The target was Spore-associated protein A from Streptomyces sp. YIM 130001.

Target sequence: MKRSMKTLGASLLTVGVVGAGMVATAPAAGAATAAAGYNGACGSGFGVVNSMPVGSAGTVYLTYNSKTGENCTVTIRNSTGEPTHMVAYVRNVDTDEDSYEEGDFTQYAGPVYVAARGACVEWGGVIDKVQAWNFGSNCGSLAGKSSHKDWFAGER

Starting binder sequence: QDENQRTVREIVQFLLKFFDPDAADRAAKKKALAKIKKLLAGLSDEEFRELFEMIIRELQASGLVQVDTENMTPDQMYRALFRLLEFRPRR

Structure prediction before any mutation:
């Protein structure tokens, strides 16, 4: 139930976002997987560039703002309901900067942002027990590693 | 050779214990990453891929996770393992 942005490895607790993100219970009109289904949470200037189903429970969206060079991720349930464990996650694979939100939500997790101009991103979402992840497969910047020992040998 | 397979099994058990969803906050899990990286550095690339696939099978059996492992780089495999374990649901 904690909304926090995650940046560069600090573990300091930041409390307290005021009642942003609250929405009164909508009348039950049937949650639609509206075309795109994206709710605009990333804000002005962000457009959807990719999405993945999170099983049958919802969708995680990747957005991009070409003016700021940011990617933003939001994970959205198909149906509003009881608070459920949800995650929205994004990481610049070149800089290792990441951002995420994890908690119990009724509708969506995020938005979360990372500076990503010219970089591939790792992104994904969780709804209850179901996860969907894109680890930057087929991104050119990730294709440079040839062996896991290139990552792990430095401590020996 | 049986010793190598026993070592892989021990690493699997260490990873599953280390990423208990009811335990330590994210910062503590990141500090543990260095230990995990050192354990993995002793493996050949083939052993590392085998370990990764074994763990992915176990995680998929315990939850609704699908990961396309084909053509993943070692870095992508490591990141996948960490992310899937990091956000695993409680219980």
């Amino acid at each position: 139930m904690k909304r926090s942005m995650k940046t560069l490895g600090a573990s300091l607790l930041t409390v307290g976002v005021v009642g942003a993100g609250m929405v009164a219970t909508a009348p039950a009109a049937g949650a639609a997987t509206a075309a795109a289904g994206y709710n605009g949470a990333c804000g002005s200037g962000f457009g959807v560039v990719n999405s993945m189903p999170v099983g049958s429970a919802g969708t995680v969206y990747l957005t991009y703002n070409s003016k700021t060079g940011e990617n933003c991720t939001v994970t959205i349930r198909n149906s509003t309901g009881e608070p459920t464990h949800m995650v929205a996650y994004v990481r610049n694979v070149d800089t290792d900067e990441d951002s995420y939100e994890e908690g119990d939500f009724t509708q969506y997790a995020g938005p979360v942002y990372v500076a990503a101009r010219g970089a591939c991103v790792e992104w994904g979402g969780v709804i209850d027990k179901v996860q969907a992840w894109n680890f930057g497969s087929n991104c050119g910047s990730l294709a440079g590693k040839s062996s896991h020992k290139d990552w792990f040998a430095g401590e020996r | 050779q049986d010793e190598n397979q026993r070592t892989v099994r021990e690493i699997v058990q260490f990873l599953l214990k280390f990423f208990d969803p009811d335990a330590a906050d994210r910062a503590a899990k990141k500090k543990a990453l260095a230990k995990i990286k050192k354990l993995l550095a002793g493996l050949s690339d083939e052993e590392f891929r085998e370990l990764f696939e074994m763990i992915i099978r176990e995680l998929q059996a315990s939850g609704l996770v699908q990961v396309d492992t084909e053509n993943m780089t070692p870095d992508q495999m490591y990141r996948a393992l960490f992310r899937l374990l990091e956000f695993r649901p409680r219980r």

All structures and all verdicts on binding here were computed, and none was measured in an experiment.

## Round 1: Y78M

Y78M, in binder helix 4, came out ahead in the prediction and became the incumbent. The tyrosine had touched only target F152, whereas methionine also reached H148 and W151. A flexible, nonpolar chain probably fitted this aromatic helical face better than a rigid ring.

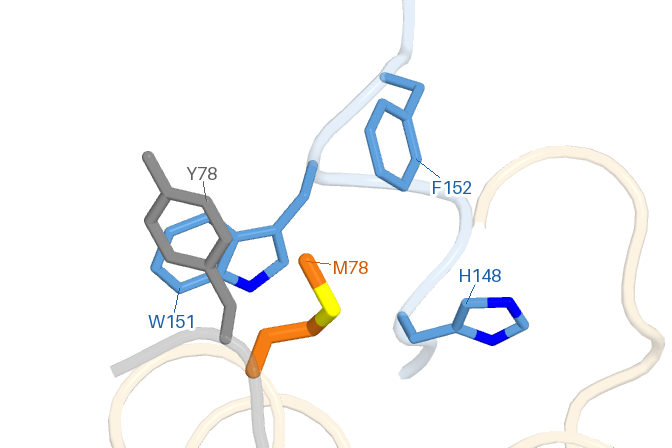
Y78M with target H148, W151 and F152, showing the old side chain in gray, the new one in orange and target residues in blue. These views use one predicted model apiece and draw its polar contacts as dashes; the text follows the consensus of the predictions, so the two can differ.

## Round 2: L40F/F48L/F87Y

L40F/F48L/F87Y ranked far worse and was discarded. The pose shifted, and binder positions 40 (helix 2) and 48 (helix 3) lost their hold around target H148. In helix 4, F87 had lain against target V87, Y89, Y100, E102 and W133, of which tyrosine kept only W133. No single replacement could be blamed.

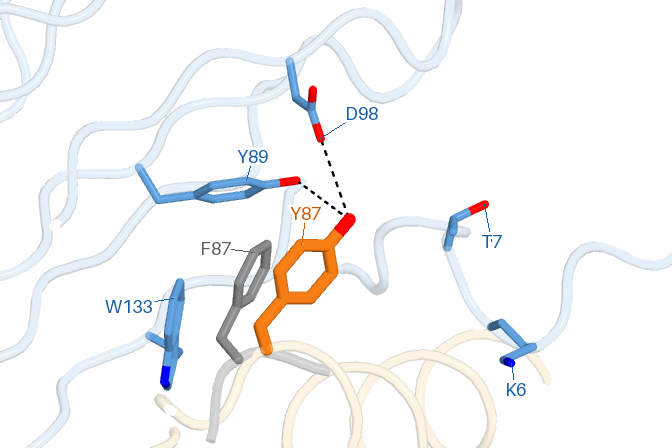
F87Y near target Y89, D98 and W133, with the old binder superposed on the new pose.

## Round 3: R83Q

R83Q, in helix 4, underperformed the incumbent in silico. Arginine had formed a salt bridge with target E122 and a hydrogen bond with Y89, despite the nearby positive charge of R91. Glutamine hydrogen-bonded to E122 and stayed against W133 and F135 but left Y89. Poorer coverage of these rings may have been the cost.

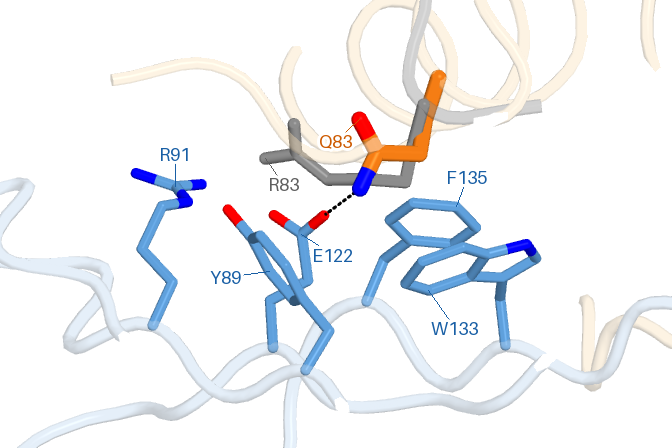
R83Q with target Y89, R91, E122, W133 and F135.

## Round 4: L43W/F87L/P89E

The calculation disfavored L43W/F87L/P89E. Tryptophan merely preserved the loop's backbone hydrogen bond to target H148. Leucine kept none of F87's contacts, and glutamate gave up the proline's contacts with target H85, D128 and K129. These losses near the binder's C-terminus were the likely cause, and the incumbent stayed.

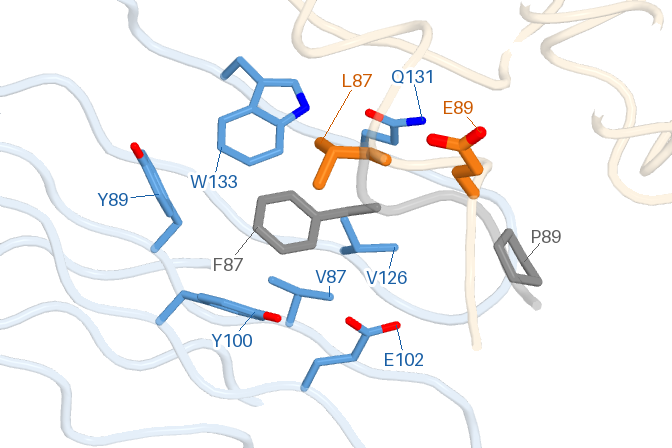
F87L/P89E with target V87, Y89, Y100, E102, Q131 and W133.

## Round 5: L43Y/F48K

L43Y/F48K ranked level with the incumbent and was not kept. Both positions lost contact with target H148 as the pose shifted. The binder's loop residues D68 and T69 gained hydrogen bonds to target N134 and F135, respectively, which may have compensated.

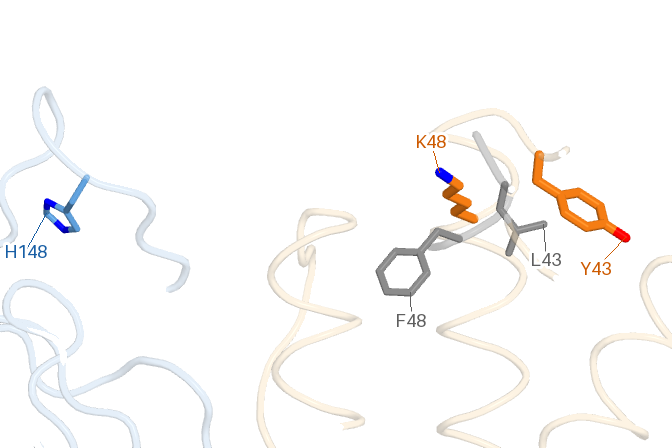
L43Y/F48K with target H148.

## Round 6: R83I/L84A

R83I/L84A, both in helix 4, came out behind in the prediction and was dropped. Isoleucine still met target Y89, W133 and F135, without arginine's polar bonds. Alanine kept the backbone hydrogen bond to target Q131 but lost leucine's packing there. The pose also moved, breaking a backbone bond between binder Q66 and Q131.

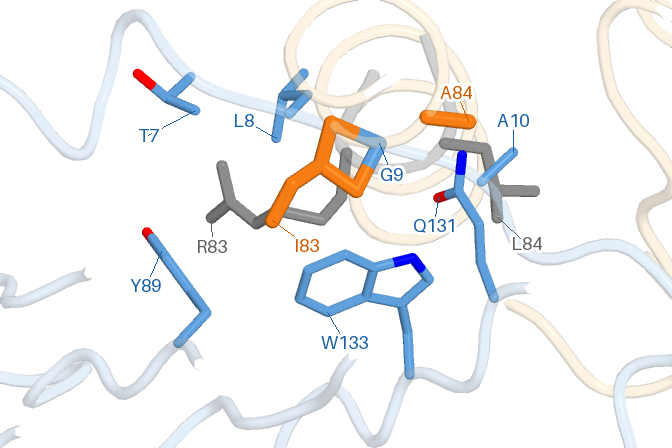
R83I/L84A with target Y89, Q131 and W133.

## Round 7: A41L/D45L/E70S

A41L/D45L/E70S ranked worse, leaving the incumbent in place. D45, in helix 3, had hydrogen-bonded to target S147 and H148, which a leucine side chain cannot do. Position 41 lost target F152, while loop position 70 only grazed target S137 before and after. Loosening around the target's helix plausibly explained the decline.

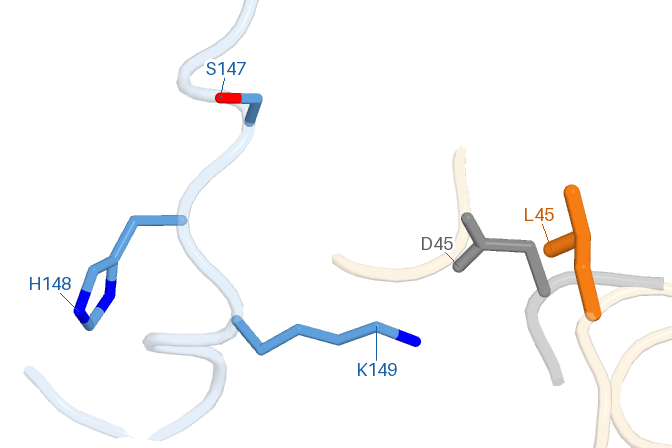
D45L with target S147, H148 and K149.

## Round 8: D45K/R79N/F87R

D45K/R79N/F87R was disfavored by the calculation and set aside. In a shifted pose, lysine traded the aspartate's hydrogen bonds for contact with target F152. Asparagine lost R79's salt bridge to target D96 and its packing against W151, and arginine at 87 only brushed target Q131 and W133. Any of these could have contributed.

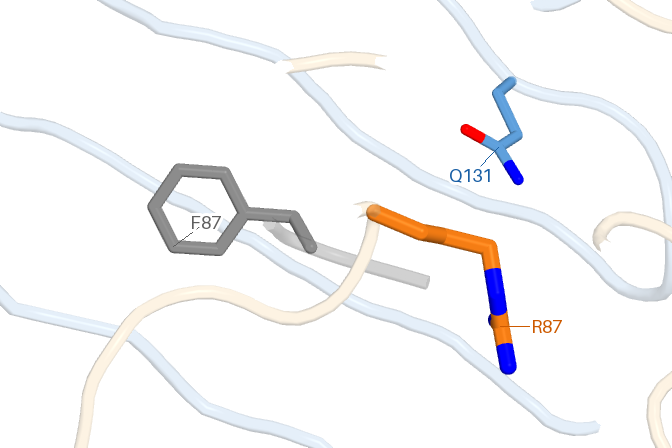
F87R with target Q131, the old binder superposed on the new pose.

## Round 9: K35E/R83L/L84I

K35E/R83L/L84I outperformed the incumbent in silico and replaced it. Leucine at 83 nestled against target Y89, E122, W133 and F135, removing a positive charge from beside R91. Isoleucine retained the backbone bond to target Q131, and position 35, in helix 2, had no stable contact either way.

Binder R79 took over the bonds to target Y89 and E122, but its E122 salt bridge had also appeared in rounds 3 and 6, so could not alone explain the gain. Leucine's fit among the rings was a plausible contributor, although it was never isolated.

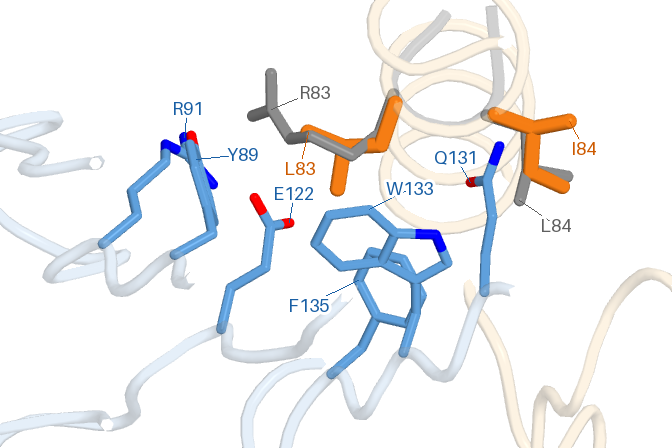
R83L/L84I with target Y89, R91, E122, Q131, W133 and F135.

## Round 10: A41R/Q66V

The calculation rated A41R/Q66V about even with the incumbent, which stayed. Arginine lost the alanine's contact with target F152. Loop residue Q66 had hydrogen-bonded to target G55 and paired backbone to backbone with Q131 and W133. Valine paired with K129 and Q131 instead and leaned on V130, so alternative backbone pairing apparently sufficed.

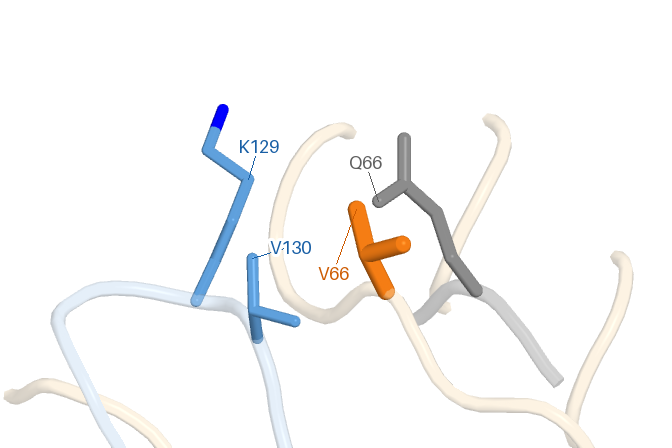
Q66V with target K129 and V130, the old binder superposed on the new pose.

## Round 11: R90N

R90N, in the binder's tail, made no real difference to the ranking and was not adopted. Arginine had only skimmed target H85, and asparagine made no lasting contact, as expected of a peripheral position.

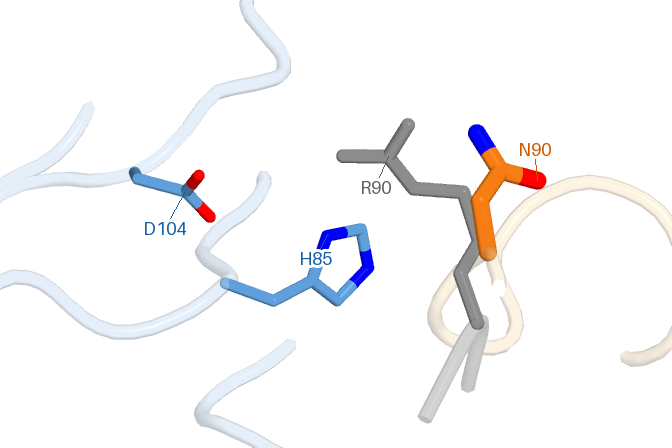
R90N with target H85 and D104.

## Round 12: L64M/P74D

L64M/P74D underperformed in silico and was rejected. Aspartate, in helix 4, added hydrogen bonds to target H148. However, methionine lost loop residue L64's backbone pairing with target Q131 and most of its contact with K129, while binder D45 let go of target S147. These losses seemingly outweighed the new bonds.

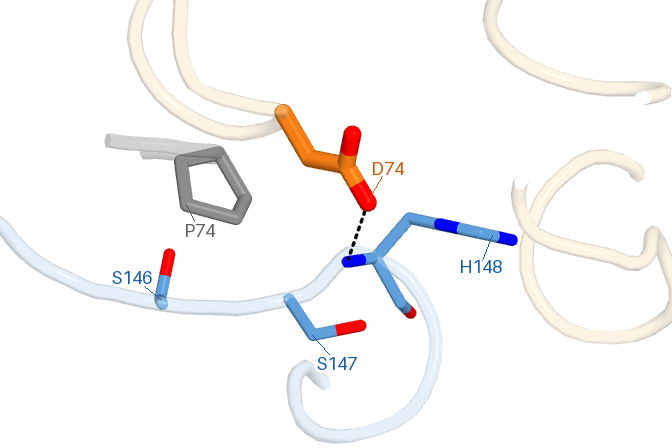
P74D with target S146, S147 and H148.

## Round 13: E86K/F87A/R90N

E86K/F87A/R90N ranked better and became the incumbent. Lysine reached target Y100 from helix 4, where glutamate had made no stable contact. Alanine surrendered most of F87's packing but still touched target W133 and made a backbone hydrogen bond to H85. Binder V65 also gained contact with target Q131.

Since R90N alone had been neutral, the gain probably involved 86, 87 or both. A large ring at 87 was evidently dispensable in this combination.

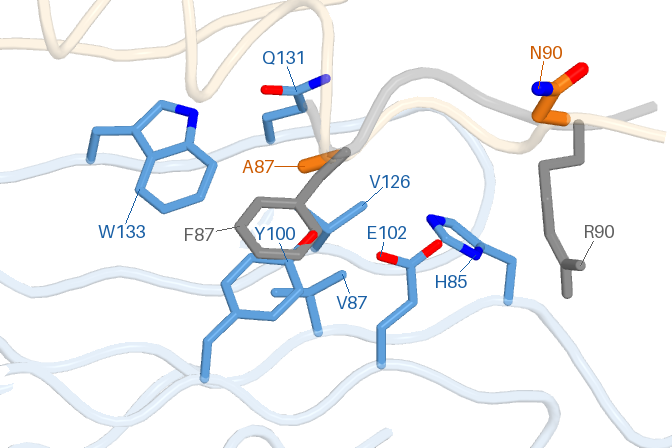
F87A/R90N with target H85, V87, Y100, E102, Q131 and W133.

## Round 14: L83F

L83F came out far behind in the prediction, and leucine was retained. Both side chains touched target Y89, W133 and F135, so the local contacts did not explain the drop. Elsewhere, binder V65, Q66 and Q76 lost interactions with target Q131, P53 and E122, respectively, suggesting that the bulkier ring disturbed the surrounding fit.

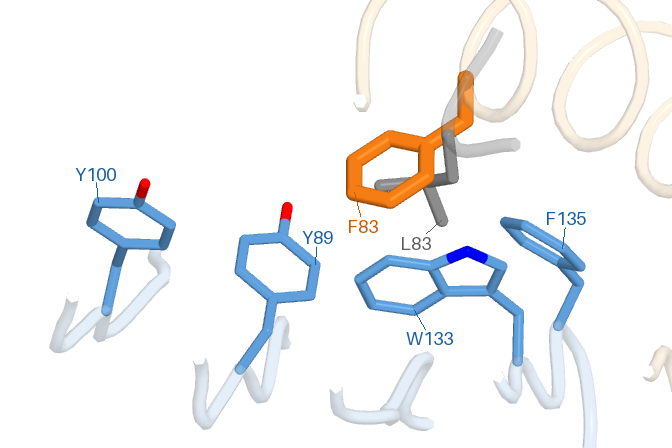
L83F with target Y89, Y100, W133 and F135.

## Round 15: L40S/R88S

L40S/R88S was favored by the calculation and carried forward. Serine at 40 lost leucine's contacts with target H148 and F152, and loop position 88 remained only loosely near target H85 and Q131. Binder A87 gained contact with target V87, but binder A41, L43 and D45 all lost interactions. The contacts offered no clear reason for the improvement.

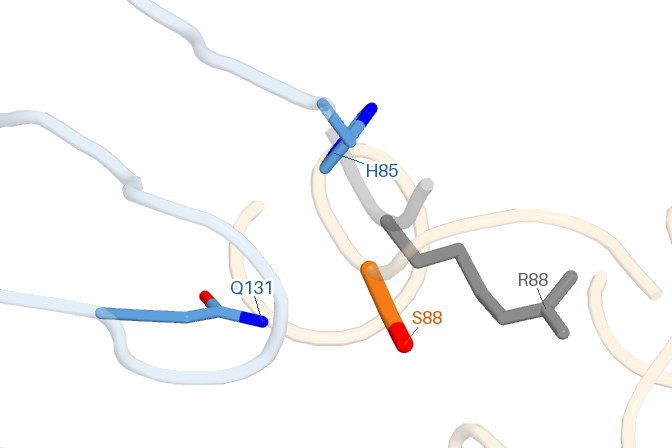
R88S with target H85 and Q131.

## The resulting design

The best design came from round 15 and carried K35E/L40S/Y78M/R83L/L84I/E86K/F87A/R88S/R90N. It ranked far better than the start, with a confidently predicted interface.

Final binder sequence: QDENQRTVREIVQFLLKFFDPDAADRAAKKKALAEIKKLSAGLSDEEFRELFEMIIRELQASGLVQVDTENMTPDQMMRALFLILKASPNR

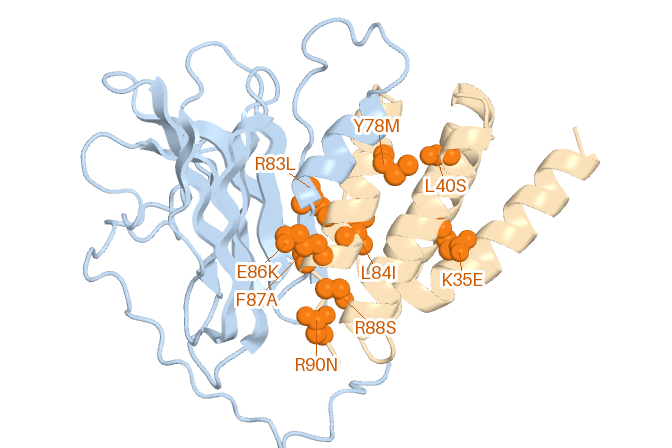
The final complex, with the target in pale blue, the binder in pale orange and side chains that differ from the start as orange spheres.

## What the predictions favored

Binder helix 4 and the preceding loop carried most of the modelled interface. Against target Y89, W133 and F135, the predictions favored leucine at 83, with R79 nearby to pair with target E122. Glutamine and especially phenylalanine at 83 were disfavored, as was isoleucine combined with L84A.

At 78, flexible, nonpolar methionine was preferred to tyrosine beside target F152. Lysine at 86, against target Y100, and a small alanine at 87 were favored together. Tyrosine, leucine and arginine at 87 appeared only in losing combinations.

The predictions also supported preserving backbone hydrogen bonds from binder 64, 66 and 84 to the target strand around Q131, along with the packing of L64 and P89 against target K129. Position 90 was tolerant. Contacts around target H148 were less clear-cut: combinations replacing D45 with leucine or lysine fared worse, yet the best design shed several bonds in that region.